Student: Part of the surface of bacterial aspartate 1-decarboxylase mixes nonpolar side chains on strands with loops containing glycine, proline and arginine. How can a binder cover the greasy parts while accommodating the exposed backbone and charges beside them?

The target sequence: MLRCFLRAKIHRAMLTGADRDYIGSISIDPALLRAADIAPFEQVDVYNVDNGERLTTYAIEGKPGEICLNGAAACKGEPGQRVIIAAYAYLTPEDVPALAPRVVICGPGNVMIAPQ

The starting 66-residue minibinder: NREEERERFVREIIEDLREAGYTKEEIIEEVRQHAEIMVKYDPSVKELFSTAEELFELYLEILKEQ

Tutor: It begins with two helices and nearby loops against the site, combining nonpolar packing with hydrogen bonds to the target's backbone. All the structures and outcomes here are computed predictions, untested by experiment. Each step alters the incumbent, the best design so far, and is compared with it.

Student: What does changing the binder's tyrosine 22 to leucine do? That loop residue hydrogen-bonds to the backbone of target Met112.

Tutor: It performs about the same in silico, so the incumbent stays. Leu22 makes no lasting target contact, which suggests the hydrogen bond is dispensable.

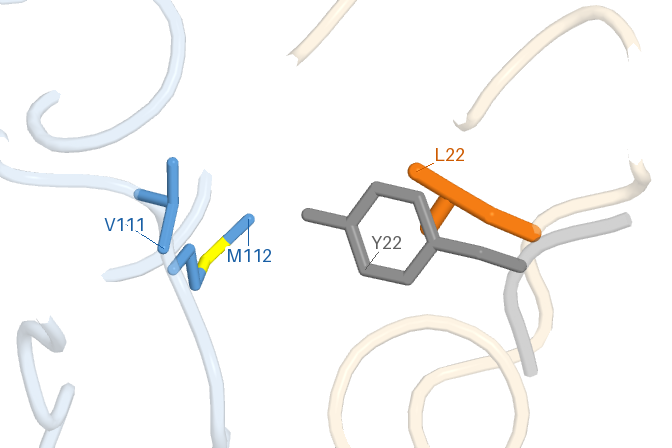
Tyrosine 22 to leucine near target Val111 and Met112, with the old side chain gray, the new one orange and target residues blue. Throughout, dashed lines are the polar contacts of just the one model drawn; only those that persist from model to model count as bonds in the text.

Student: What about aspartate 16 to glutamate, arginine 18 to lysine and alanine 20 to tyrosine, all in the binder's first helix? Only Ala20 has a steady contact, with target Ile113.

Tutor: Together they underperform in silico. The variant has no reliable placement on the target, and the three effects cannot be separated.

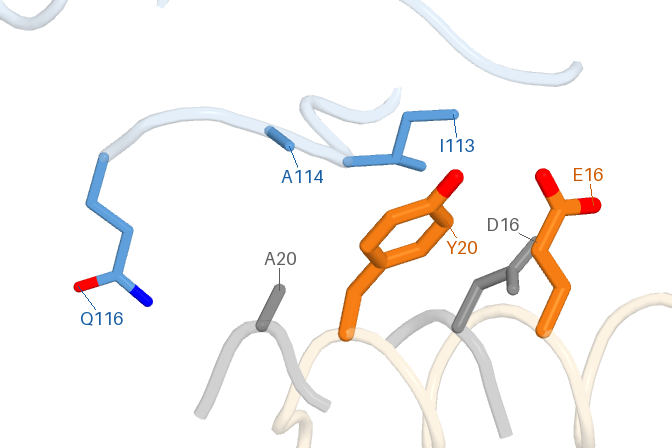
Alanine 20 to tyrosine and aspartate 16 to glutamate, near target Ile113, Ala114 and Gln116.

Student: In the second helix, binder Ile37 rests against target Gly65. How does isoleucine 37 to phenylalanine fare?

Tutor: It underperforms by a wide margin in silico, leaving the binding geometry uncertain. Packing against glycine means approaching the backbone closely, so there may be too little room for a rigid ring.

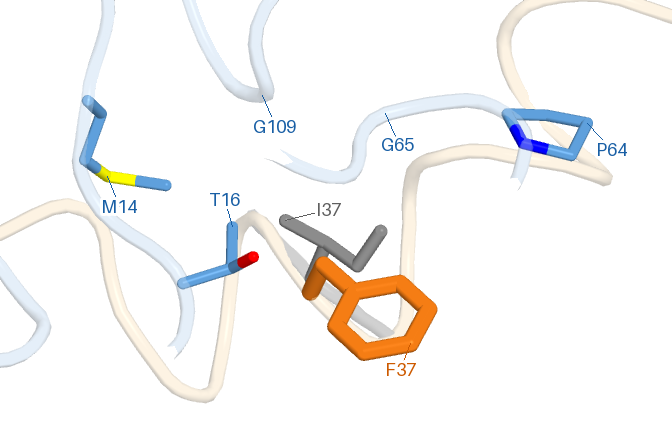
Isoleucine 37 to phenylalanine, overlaid on the earlier pose near target Pro64, Gly65 and Gly109.

Student: And leucine 17 to glycine? This first-helix leucine only grazes target Val111, Met112 and Ile113.

Tutor: That substitution underperforms in silico, with no dependable pose. Glycine removes the side chain and makes the backbone more flexible, which could weaken the binder's own helix.

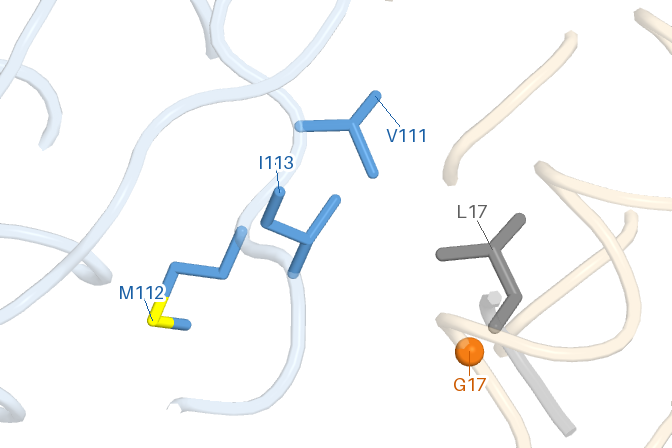
Leucine 17 to glycine beside target Val111, Met112 and Ile113.

Student: Binder Asp42, in a loop, touches target Met14, forms a salt bridge with Arg82 and hydrogen-bonds to the Gly109 backbone. What follows from aspartate 42 to histidine?

Tutor: In silico the variant underperforms heavily, and its contacts are uncertain. Histidine is larger and lacks the negative charge, so it probably makes a poor partner for the target's arginine.

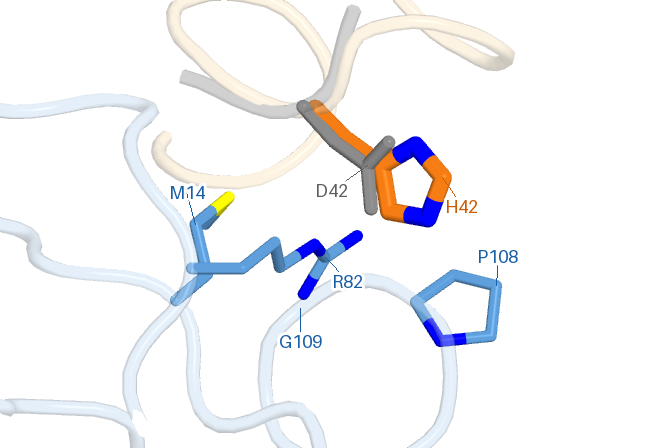
Aspartate 42 to histidine, overlaid on the earlier pose near target Met14, Arg82 and Gly109.

Student: Suppose alanine 20 to tyrosine comes with histidine 34 to glycine. Binder Ala20 touches target Ile113, while His34, in the second helix, hydrogen-bonds to the target's Gly65 backbone and lies against its Val111.

Tutor: The pair greatly underperforms in silico and cannot be placed with confidence. Losing the histidine's contacts may hurt in this setting, though neither substitution is isolated.

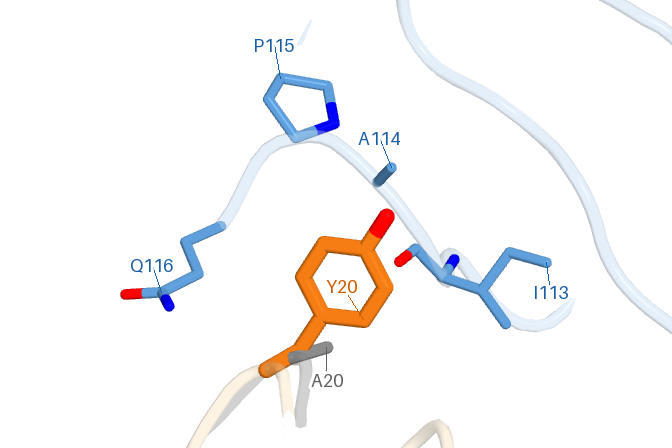
Alanine 20 to tyrosine, overlaid on the earlier pose near target Ile113, Ala114 and Pro115.

Student: How about aspartate 42 to asparagine, at the position contacting target Met14, Arg82 and Gly109?

Tutor: It underperforms sharply in silico, without a trustworthy pose. Asparagine keeps roughly the same size and can still hydrogen-bond, so the missing charge is the likeliest explanation.

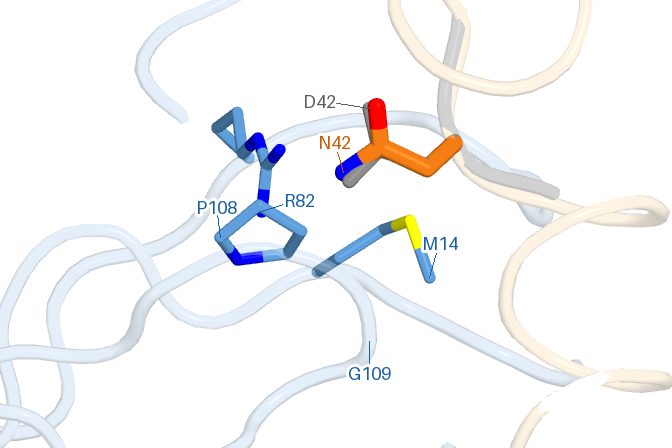
Aspartate 42 to asparagine, overlaid on the earlier pose near target Met14, Arg82 and Gly109.

Student: Take leucine 17 to isoleucine with isoleucine 37 to methionine. The old residues brush the target's Val111 to Ile113 stretch and rest on its Gly65, respectively.

Tutor: This step underperforms in silico, and no clear arrangement emerges. Both positions remain nonpolar, so shape may matter at one or both.

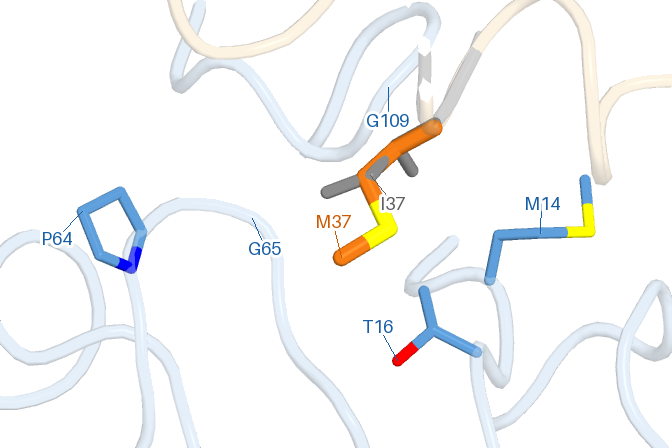
Isoleucine 37 to methionine near target Met14, Gly65 and Gly109.

Student: What happens with tyrosine 22 to phenylalanine, where the tyrosine bonds to the backbone of target Met112?

Tutor: Phenylalanine underperforms in silico, with its placement unresolved. The lost hydroxyl is an insufficient explanation, because leucine lacks it too and is tolerated. The contacts leave this difference unexplained.

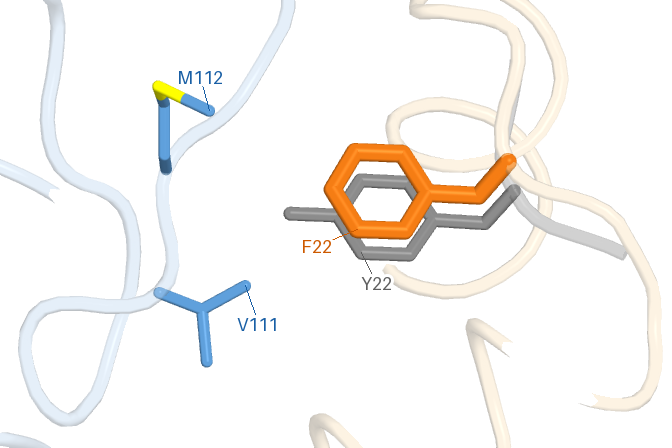
Tyrosine 22 to phenylalanine beside target Val111 and Met112.

Student: And leucine 17 to phenylalanine plus histidine 34 to asparagine? The leucine skims target Val111 to Ile113, and the histidine contacts target Gly65 and Val111.

Tutor: In silico, the combination underperforms severely. No reliable pose shows why, but crowding by the ring or loss of the histidine's contacts could contribute.

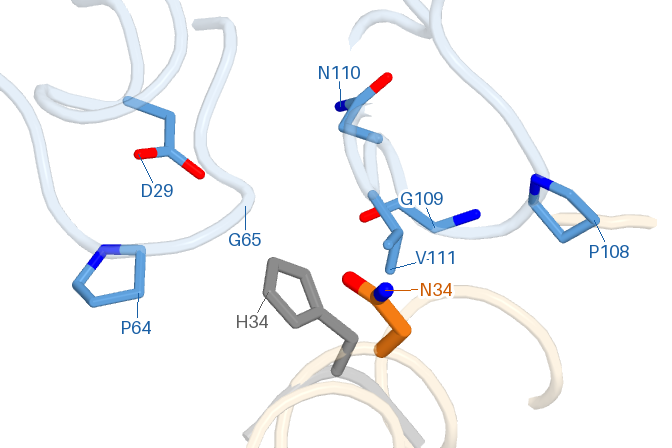
Histidine 34 to asparagine, overlaid on the earlier pose near target Gly65, Gly109 and Val111.

Student: What does histidine 34 to asparagine do alone, given those same contacts with target Gly65 and Val111?

Tutor: It also underperforms severely in silico, so it needs no help from the phenylalanine to do harm. The geometry is uncertain, but the shorter amide may bring polar atoms into the interface without reaching a partner.

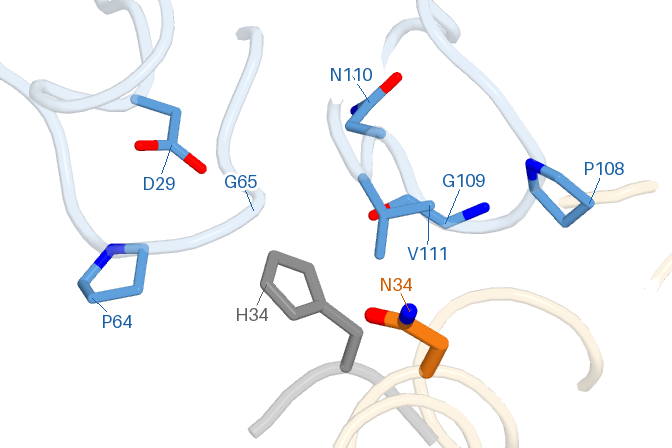
Histidine 34 to asparagine near target Gly65, Pro108 and Val111.

Student: Consider tyrosine 22 to methionine, histidine 34 to tyrosine and aspartate 42 to tyrosine. The originals bond to the target backbone at Met112, Gly65 and Gly109, respectively, and the aspartate pairs with target Arg82.

Tutor: That set underperforms by a large margin in silico and yields no credible pose. Losing the charge at position 42 is a plausible contributor, but any of the three could be involved.

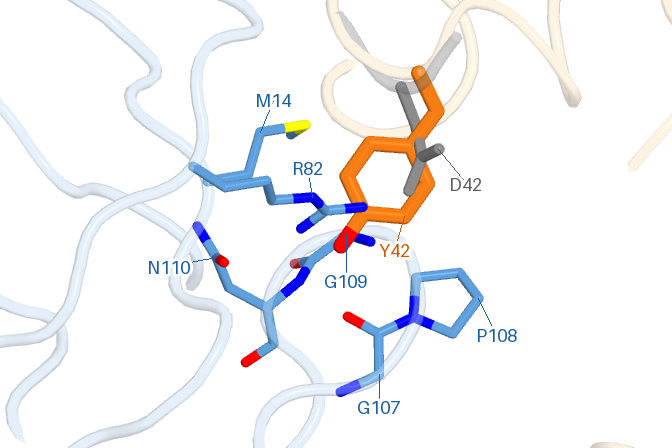
Aspartate 42 to tyrosine, overlaid on the earlier pose near target Met14, Arg82 and Gly109.

Student: What about tyrosine 22 to leucine, threonine 23 to serine and glutamate 30 to valine? In the binder's loop, Tyr22 bonds to target Met112 and Thr23 has no steady target contact. Glu30, in its second helix, just brushes target Val111.

Tutor: This variant outperforms the starting design in silico and becomes the incumbent, carrying all three substitutions forward. Binder Val30 and the unchanged Leu17 now pack against target Val111, while Leu22 and Ser23 make no persistent contact. Replacing a charge with a nonpolar group beside a valine is a reasonable explanation, especially as Leu22 alone changes little, but Val30 is never tested separately.

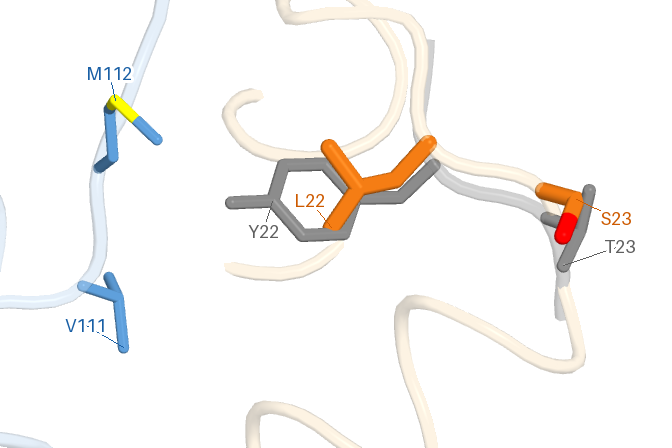
Tyrosine 22 to leucine and threonine 23 to serine, near target Val111 and Met112.

Student: In this incumbent, binder Ala20 touches target Ile113 and Ala114, and binder Ile37 still meets target Gly65. How do alanine 20 to tyrosine and isoleucine 37 to valine fare?

Tutor: The pair outperforms the incumbent in silico, and both are kept. Tyr20 lies against target Met112 and Ile113, while Val37 contacts target Gly65 and Gly109. The ring may cover more nonpolar surface while the smaller valine fits closer to the glycines. Tyr20 also appears in two earlier underperforming combinations, so its value may depend on its neighbors.

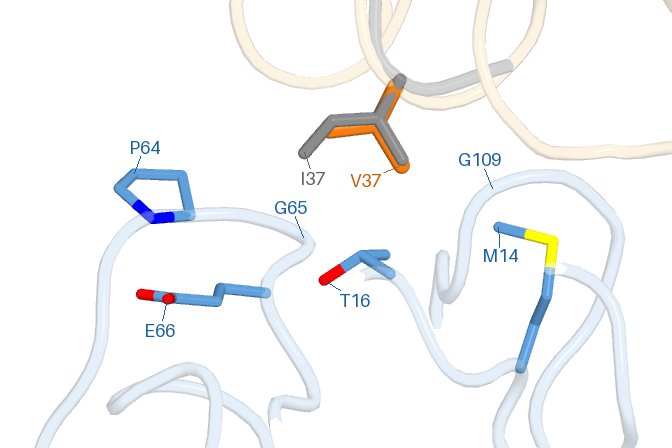
Isoleucine 37 to valine near target Pro64, Gly65 and Gly109.

Student: What of phenylalanine 9 to asparagine, aspartate 16 to phenylalanine and tyrosine 20 to serine, along the first helix? Phe9 rests on target Pro108, Asp16 now touches target Ile113 and hydrogen-bonds to Gln116, and Tyr20 covers target Met112 and Ile113.

Tutor: They underperform drastically in silico, with no dependable placement. Removing two aromatic contacts and a hydrogen bond could loosen this helix's hold, although the individual costs are unknown.

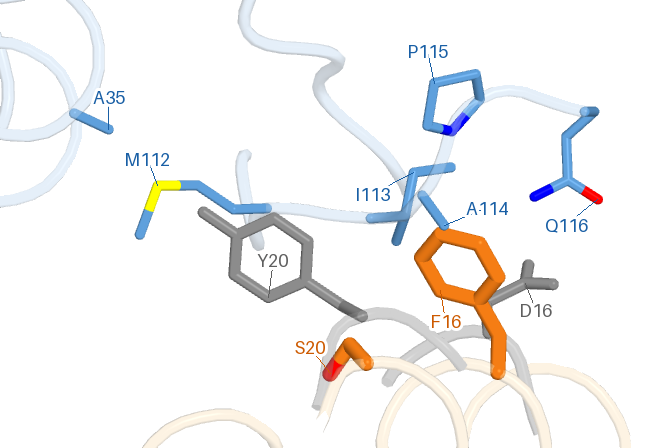
Aspartate 16 to phenylalanine and tyrosine 20 to serine, overlaid on the earlier pose near target Met112, Ile113 and Gln116.

Student: And phenylalanine 9 to tryptophan with aspartate 42 to alanine? The phenylalanine meets target Pro108, and the aspartate still engages target Met14, Arg82 and Gly109.

Tutor: In silico this step greatly underperforms, leaving the new contacts unknown. That fits the other variants lacking Asp42, though the bulkier tryptophan may also interfere.

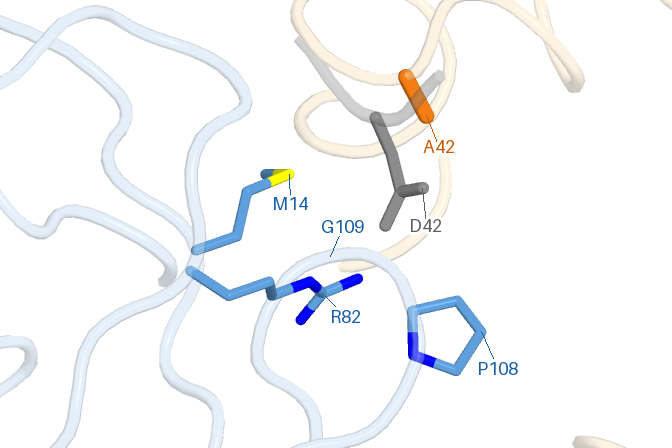
Aspartate 42 to alanine, overlaid on the earlier pose near target Met14, Arg82 and Pro108.

Student: What does histidine 34 to glycine do by itself? Here the histidine hydrogen-bonds to the backbone of target Gly109 and leans on target Val111.

Tutor: It outperforms the incumbent in silico and is retained. Gly34 only skims target Pro108, Gly109 and Val111, and the binder shifts. Its Asp16 gains a salt bridge with target Arg12 and leaves Ile113, its Leu17 trades target Val111 for Pro108 and Ile113, and its Phe9 no longer rests on Pro108.

Glycine usually costs helix stability, but removing the side chain may let the helix settle in a way that asparagine would obstruct. Gly34 and Tyr20 together fare very poorly in the starting design, so their success here apparently depends on some of the changes at positions 22, 23, 30 and 37.

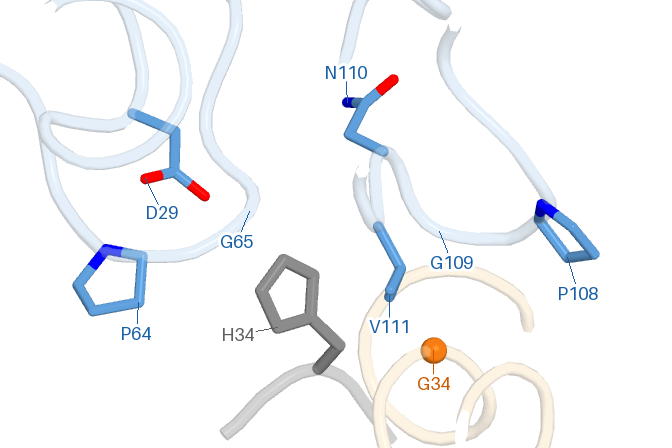
Histidine 34 to glycine near target Pro108, Gly109 and Val111.

Student: Which design is best overall?

Tutor: The present incumbent, which far outperforms the start in silico and has a confidently predicted interface. It carries Tyr20, Leu22, Ser23, Val30, Gly34 and Val37.

Its sequence: NREEERERFVREIIEDLREYGLSKEEIIEVVRQGAEVMVKYDPSVKELFSTAEELFELYLEILKEQ

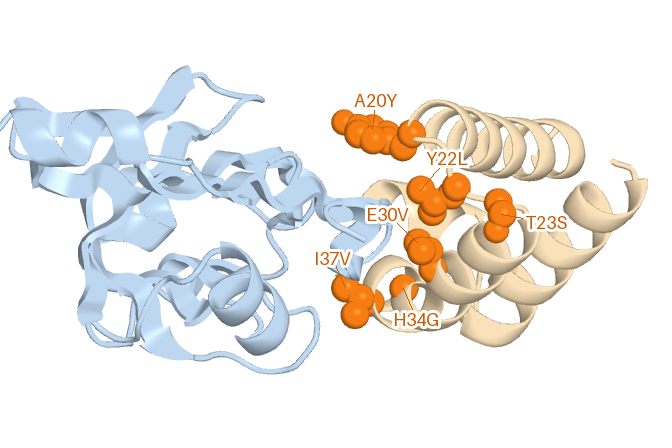
The whole final complex, with the target pale blue, the binder pale orange and side chains that differ from the start as orange spheres.

Student: So what does this target want from a binder?

Tutor: The predictions favor nonpolar cover over the target's Pro108, Val111 and Ile113, supplied by binder Ile13, Leu17, Leu22 and Val30, with Gln33 also lying against Val111. Further along, binder Val37 and Met38 meet target Gly109, Met38 also reaches target Met14 and Pro108, and binder Tyr41 rests on target Thr16. An aromatic ring with a polar tip seems to suit position 20, where tyrosine packs against target Arg12, Ile105 and Ile113 and hydrogen-bonds to that arginine.

They also favor aspartate at binder position 16, pairing with target Arg12, and at 42, where every variant with a replacement does much worse. In the final pose, however, Asp42 retains only its packing against target Met14, so the case for its charge rests on the earlier arrangements.

Near the target's glycine loops, the predictions favor small side chains at 34 and 37, provided the surrounding packing is in place. They count against phenylalanine at 22 or 37, glycine at 17 and asparagine at 34, each judged in the starting design, and against assuming that a substitution behaves the same once its neighbors change.